# Editing a minibinder against a cupin type-2 domain-containing protein

Target sequence: MFTFNKDVTATNCEPGVTRKILCYSDDLMMCEIHFEKGSKGNFHSHKHLQITYVAKGSFEFTIGDETKIVNQGDSVYMPSGVTHGVTCLEEGILCDVFNPMREDFLK

Starting binder sequence: INDILRYFREYVGNLRAIMDAGEEPNDDWRDNAEETLVQAIELERDIARLYAAEGTPERARQLAEARRLIRQFKAVIRRIKRGIAEQRANQ

Backbone model:
Amino acid sequence: MFTFNKDVTATNCEPGVTRKILCYSDDLMMCEIHFEKGSKGNFHSHKHLQITYVAKGSFEFTIGDETKIVNQGDSVYMPSGVTHGVTCLEEGILCDVFNPMREDFLK
Amino acid sequence: INDILRYFREYVGNLRAIMDAGEEPNDDWRDNAEETLVQAIELERDIARLYAAEGTPERARQLAEARRLIRQFKAVIRRIKRGIAEQRANQ
Repeated sequence: MFTFNKDVTATNCEPGVTRKILCYSDDLMMCEIHFEKGSKGNFHSHKHLQITYVAKGSFEFTIGDETKIVNQGDSVYMPSGVTHGVTCLEEGILCDVFNPMREDFLK
Repeated sequence: INDILRYFREYVGNLRAIMDAGEEPNDDWRDNAEETLVQAIELERDIARLYAAEGTPERARQLAEARRLIRQFKAVIRRIKRGIAEQRANQ
């Protein structure tokens, strides 16, 4: 399966946050998330394993009770069920990969 | 705990500021705020257990802040729902 970014429509998630659903299967999903400076994701947990790569910008991740700043080129792992949130410090792009896929995004 | 409370404070503040600036809310804002409120309620319960086990001034302050934030979340969500209802009534 090829997914070409220019052909994917972004959807709104939060104020200042949009998501593109890229390639996926039952077992894997990749999303590209654009954040304006100062925007935040919701604070939540999910059963899906998640790896996030910082493609652009700077972000503050809170994972469980730990908070750290990550920059372009850094990555973050969220185990199943861990509560997490993110704040965009400099306009940027996150690439999220989930196992299994986030079926709730596909309605 | 304190980092998560700061996260909630800023999350609610951002939603209020954007609505005060005139941006129209939507169903995703409502759903995400409600999901975040669930986590704020869970944190309040966790802090309450810690306070009951060892009632320090720090735990009391954290508990009071968590309770205040829950009230603020509920108010912001009501405001989002009202904004969505007004938007649909004008269509």

All structures and binding effects described here come from computation, not from measurement.

## Design 1: N32T

The N32T variant is predicted to bind far more weakly than the starting binder, which remains the working design. N32, on the binder's second helix, hydrogen bonds to target E14 and the backbone of C13 while resting against E14 and N42. With threonine, no reliable bound arrangement emerges. Threonine is polar too, but its short, branched side chain probably cannot span the partners that the amide reaches.

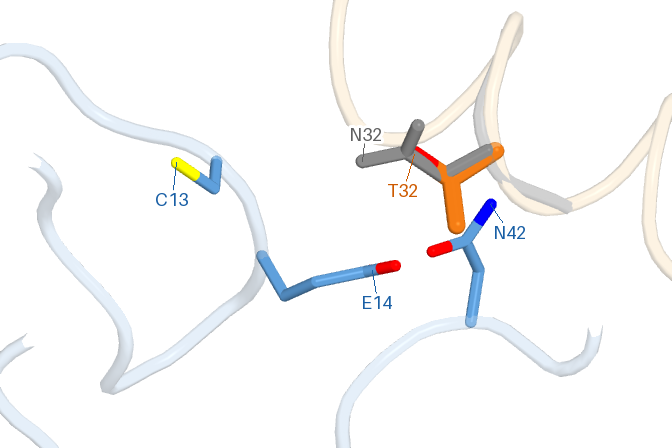
N32T laid onto the earlier design's pose, with the old side chain in gray, the new one in orange and target C13, E14 and N42 in blue. Here and below, any dashes link polar atoms that lie close in one sampled model; the text counts only contacts that most of the models share.

## Design 2: E10A

The model suggests that E10A leaves affinity much lower than before. Binder E10, on helix 1, lies along target K40 and forms a salt bridge with it. Alanine has neither the charge nor the length for this, a likely reason why the variant cannot be placed on the target with confidence. The working design keeps E10.

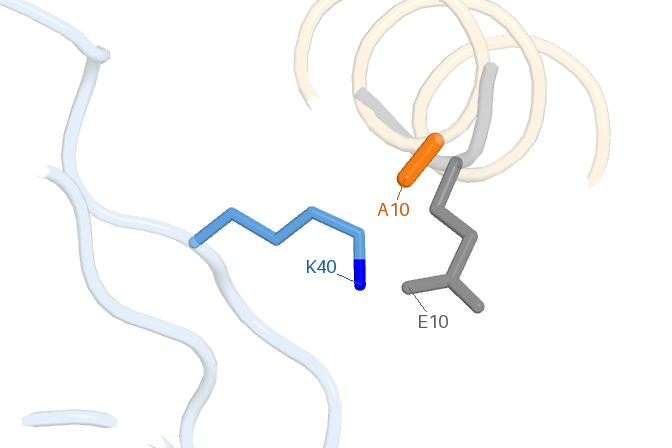
E10A beside target K40.

## Design 3: Y11N

In silico, the Y11N variant's affinity declines sharply relative to the working design. Binder Y11, on helix 1, hydrogen bonds to target E14 and fits against E14, K40 and N42. The variant gives no dependable complex. Asparagine can form hydrogen bonds, but presumably falls short of E14 and cannot replace the ring's broad surface, so Y11 stays.

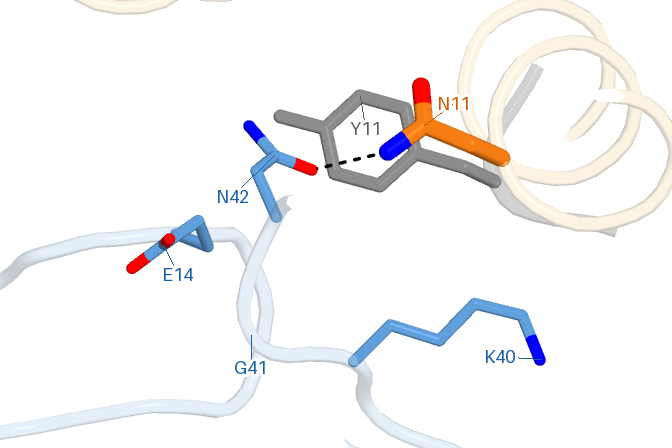
Y11N with target E14, K40, G41 and N42.

## Design 4: I1Y

With I1Y introduced, predicted affinity falls. I1 sits in the loop at the binder's N-terminus and only grazes target D65, yet with tyrosine there the binding mode becomes uncertain. Such a marginal contact does not explain the loss. The edit is dropped.

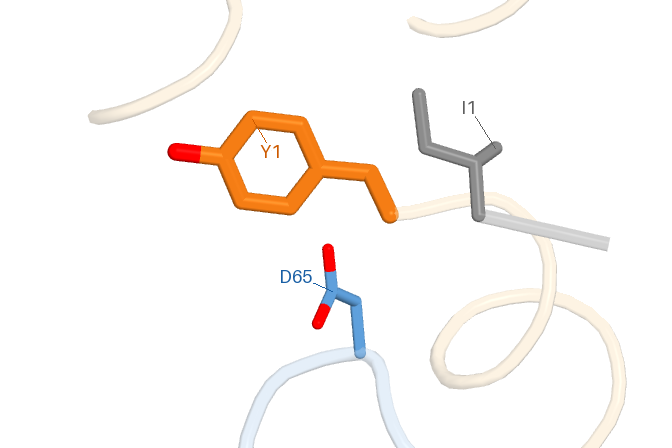
I1Y near target D65.

## Design 5: D28E

Introducing D28E is expected to raise binding substantially. On binder helix 2, D28 only brushes target N12 and C13, whereas E28 settles against C13 and forms a salt bridge with R19. The charge is unchanged, so the extra methylene probably supplies the reach needed to meet the arginine.

Nearby, binder N26 gains hydrogen bonds to the side chain and backbone of target N12, and binder W29 also bonds to N12. Binder D3 loses its packing against target T67. The benefit may therefore extend beyond the salt bridge itself. This variant becomes the working design.

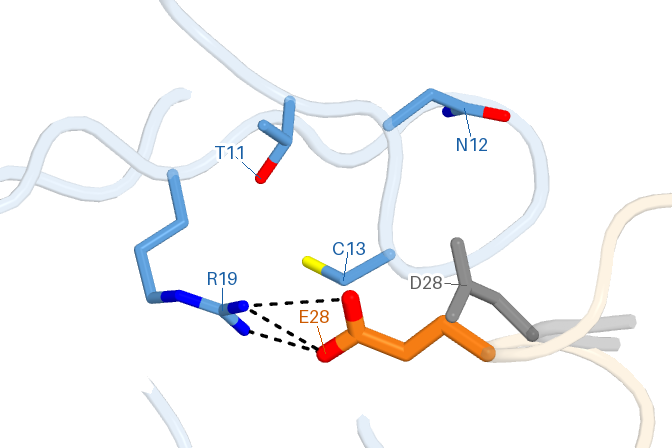
D28E with target T11, N12, C13 and R19.

## Design 6: E28P

For E28P, the computed verdict is strongly detrimental. Proline removes the binder side chain that meets target C13 and R19, and no convincing complex is found. It also lacks a backbone NH and restricts backbone geometry, so it may disturb helix 2 as well. E28 is retained.

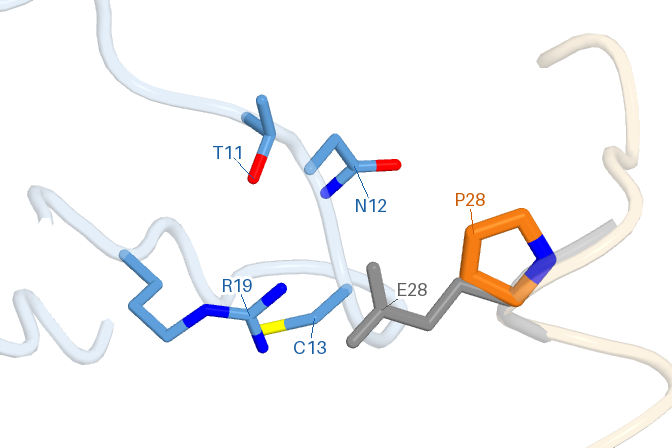
E28P laid onto the earlier design's pose, with target T11, N12, C13 and R19.

## Design 7: E10D

The E10D variant's modelled binding is weaker than that of the working design. D10 on binder helix 1 still touches target K40, but the salt bridge is gone. Together with E10A, this suggests that the position needs a negative charge on a side chain long enough to deliver it. The working design keeps glutamate.

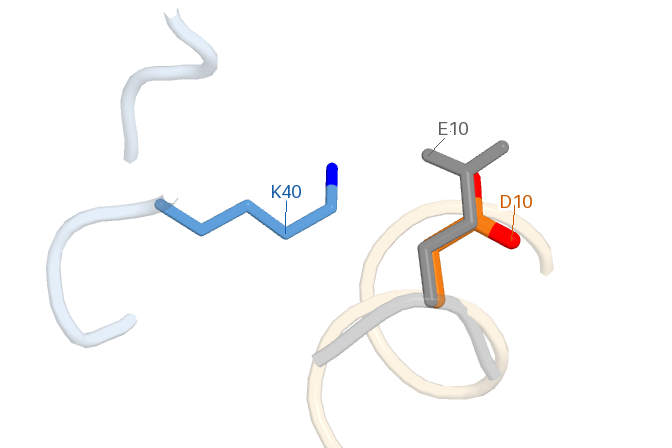
E10D beside target K40.

## Design 8: D3K

According to the model, D3K leaves affinity far lower than before. In the working design, D3 on helix 1 makes only glancing contact with target T67, and the lysine variant has no well-defined placement. A long, positive side chain might be unfavorable near the helix's N-terminus or beside the binder's own R6, but the contacts do not establish a cause. The edit is not kept.

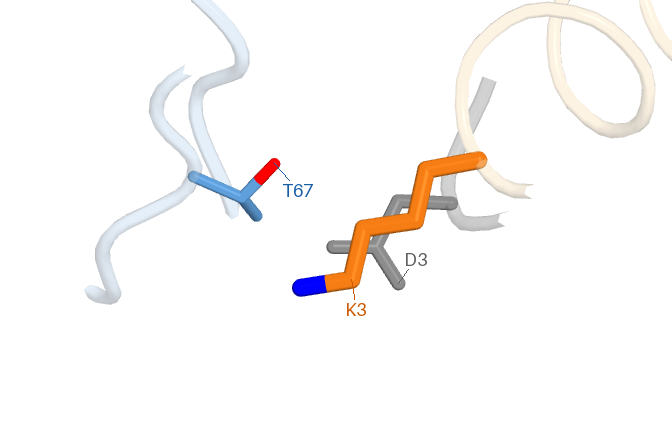
D3K near target T67.

## Design 9: D3G

In silico, the D3G variant's affinity is on par with the working design. Binder G3 makes no persistent target contact, and binder E35 stops packing against target H44. Since the aspartate can go at no clear cost, the D3K result more likely reflects something lysine introduces than something aspartate provides. With no gain from glycine, D3 stays.

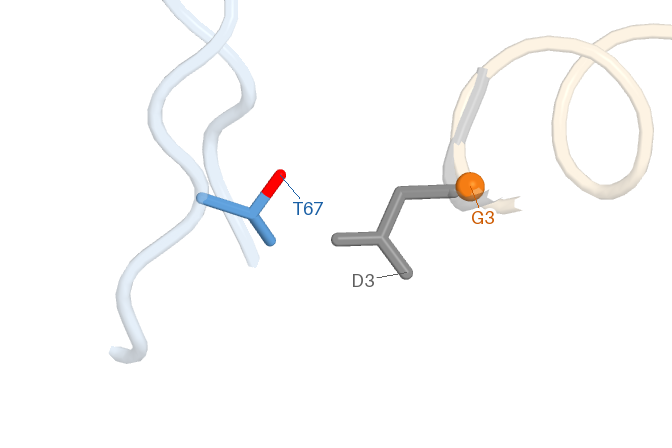
D3G near target T67.

## Design 10: I18M

With I18M introduced, computed affinity holds steady. Both isoleucine and methionine at this helix 1 position lean on target P15. A flexible nonpolar chain apparently serves as well as a branched one against the proline ring. The working design is unchanged.

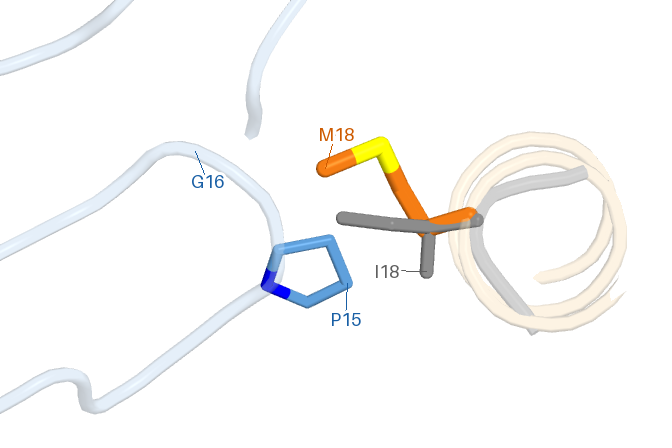
I18M with target P15 and G16.

## Design 11: Y7H

Introducing Y7H is predicted to raise binding. Y7, on binder helix 1, lies against target K40, F43, G85 and V86 and hydrogen bonds to the backbones of G41 and V86. H7 keeps only the K40 contact in this model.

Elsewhere, binder T36 and the backbone of binder N32 gain hydrogen bonds to target N42, while the N32 side chain loses its bond to that residue. Binder Y11 and T36 also lose packing against target G41 and F43, respectively. The smaller ring may let the helices settle differently around N42, though the contacts alone do not account for the gain. Y7H joins D28E in the working design.

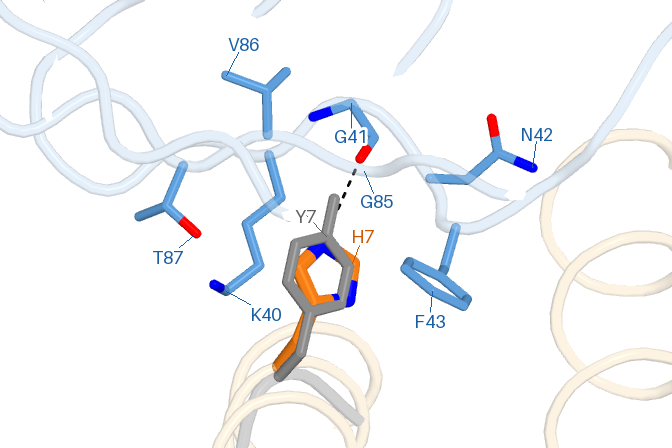
Y7H with target K40, G41, N42, F43, G85, V86 and T87.

## Design 12: N26D

The prediction for N26D comes out heavily detrimental. N26, in the binder loop before helix 2, hydrogen bonds to both the side chain and backbone of target N12. The aspartate variant yields no trustworthy bound structure. Aspartate has nearly the same shape, but its side chain cannot donate a hydrogen bond, and it adds negative charge near binder E28. Either could be responsible, and N26 is kept.

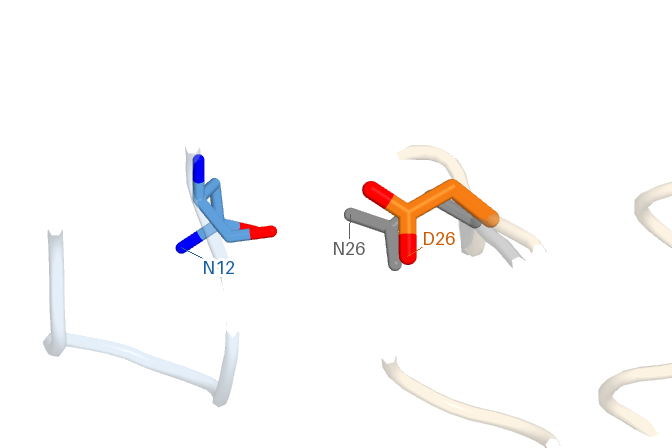
N26D laid onto the earlier design's pose, beside target N12.

## Design 13: I18A

The I18A variant is predicted to bind more strongly than the working design. A18 on binder helix 1 still meets target P15, just as isoleucine does, so the contacts offer no clear explanation. Alanine favors helices, and its small size may allow an easier fit against the proline. That would be consistent with the bulkier methionine bringing no gain. I18A is carried forward with D28E+Y7H.

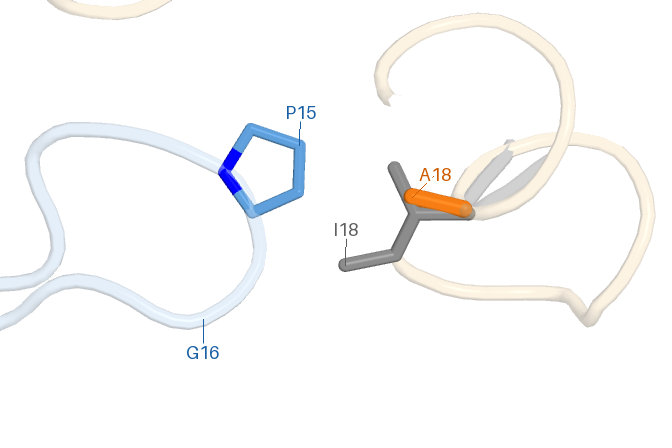
I18A with target P15 and G16.

## Design 14: R6K

The model suggests that R6K leaves affinity about where it was. R6 on binder helix 1 forms a salt bridge with target E60, whereas K6 finds no lasting partner on the target. That bridge seems to contribute little, or perhaps lysine preserves some looser attraction to E60. The working design retains R6.

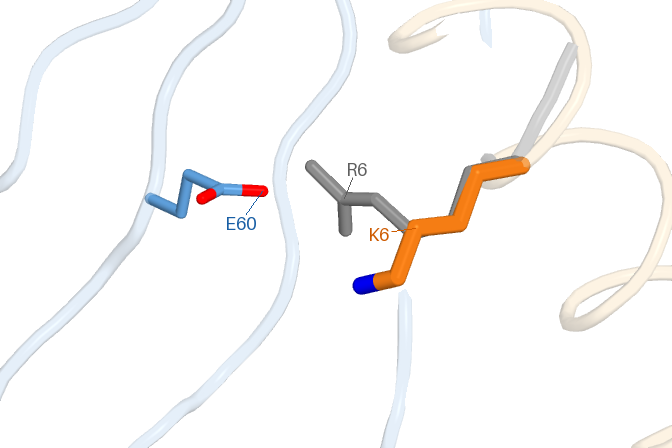
R6K near target E60.

## Design 15: H7F

In silico, the H7F variant roughly matches the working design in affinity. In that design, which now carries A18, binder H7 contacts target K40, F43 and G85. F7 keeps these and adds V86, while binder D3 loses a hydrogen bond that it currently makes to target T67.

Histidine's polar nitrogens thus appear dispensable. Both rings lack tyrosine's projecting hydroxyl, which may suit this site, although phenylalanine and tyrosine are not compared directly. H7 stays.

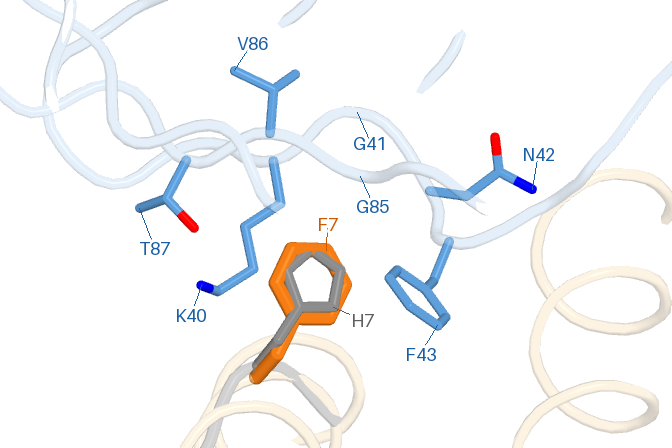
H7F with target K40, G41, N42, F43, G85, V86 and T87.

## Design 16: T36S

With T36S introduced, predicted affinity is essentially unchanged. T36 on binder helix 2 hydrogen bonds to target N42 and the backbone of F43. Serine keeps only the F43 bond, and binder H7 gains one to the backbone of target G41. The shared hydroxyl plausibly does the useful work, with threonine's methyl group optional. The working design keeps T36.

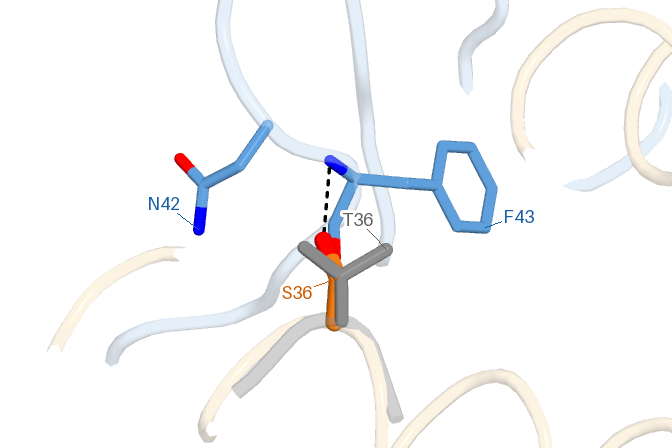
T36S with target N42 and F43.

## The final design: Y7H+I18A+D28E

The best design overall carries Y7H+I18A+D28E. It is predicted to bind far better than the starting binder, and its interface is modelled with confidence.

Final binder sequence: INDILRHFREYVGNLRAAMDAGEEPNDEWRDNAEETLVQAIELERDIARLYAAEGTPERARQLAEARRLIRQFKAVIRRIKRGIAEQRANQ

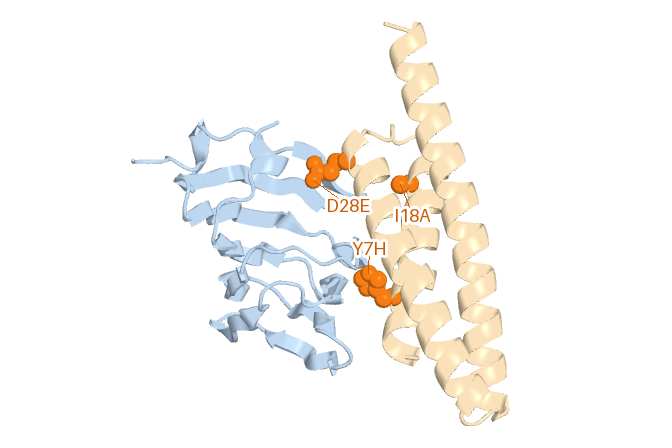
The whole final complex, with the target in pale blue, the binder in pale orange and the side chains that differ from the start as orange spheres.

## What this target wants from a binder

The predictions favor polar side chains with well-matched reach. Glutamate at binder positions 10 and 28 forms salt bridges with target K40 and R19, respectively, which aspartate misses. Asparagine at binder position 26 supplies an amide for target N12, and at position 32 for target C13 and E14. Binder Y11 combines a broad ring with a hydrogen bond to target E14.

At binder position 18, alanine is preferred to larger nonpolar residues against target P15. At position 7, facing target K40, F43 and G85, histidine is favored over tyrosine, and phenylalanine does about as well as histidine. Either threonine or serine suits position 36, and either arginine or lysine suits position 6. Binder I4, F8 and Q39 cover target F43, and binder L15 and W29 cover target P15, but no edit tests their importance.

The predictions argue against shortening binder E10 or Y11, replacing the amides of N26 and N32, and placing proline at 28, lysine at 3 or tyrosine at 1. Even these last, peripheral positions can be costly to change, and a side chain that touches more of the target does not necessarily give stronger predicted binding.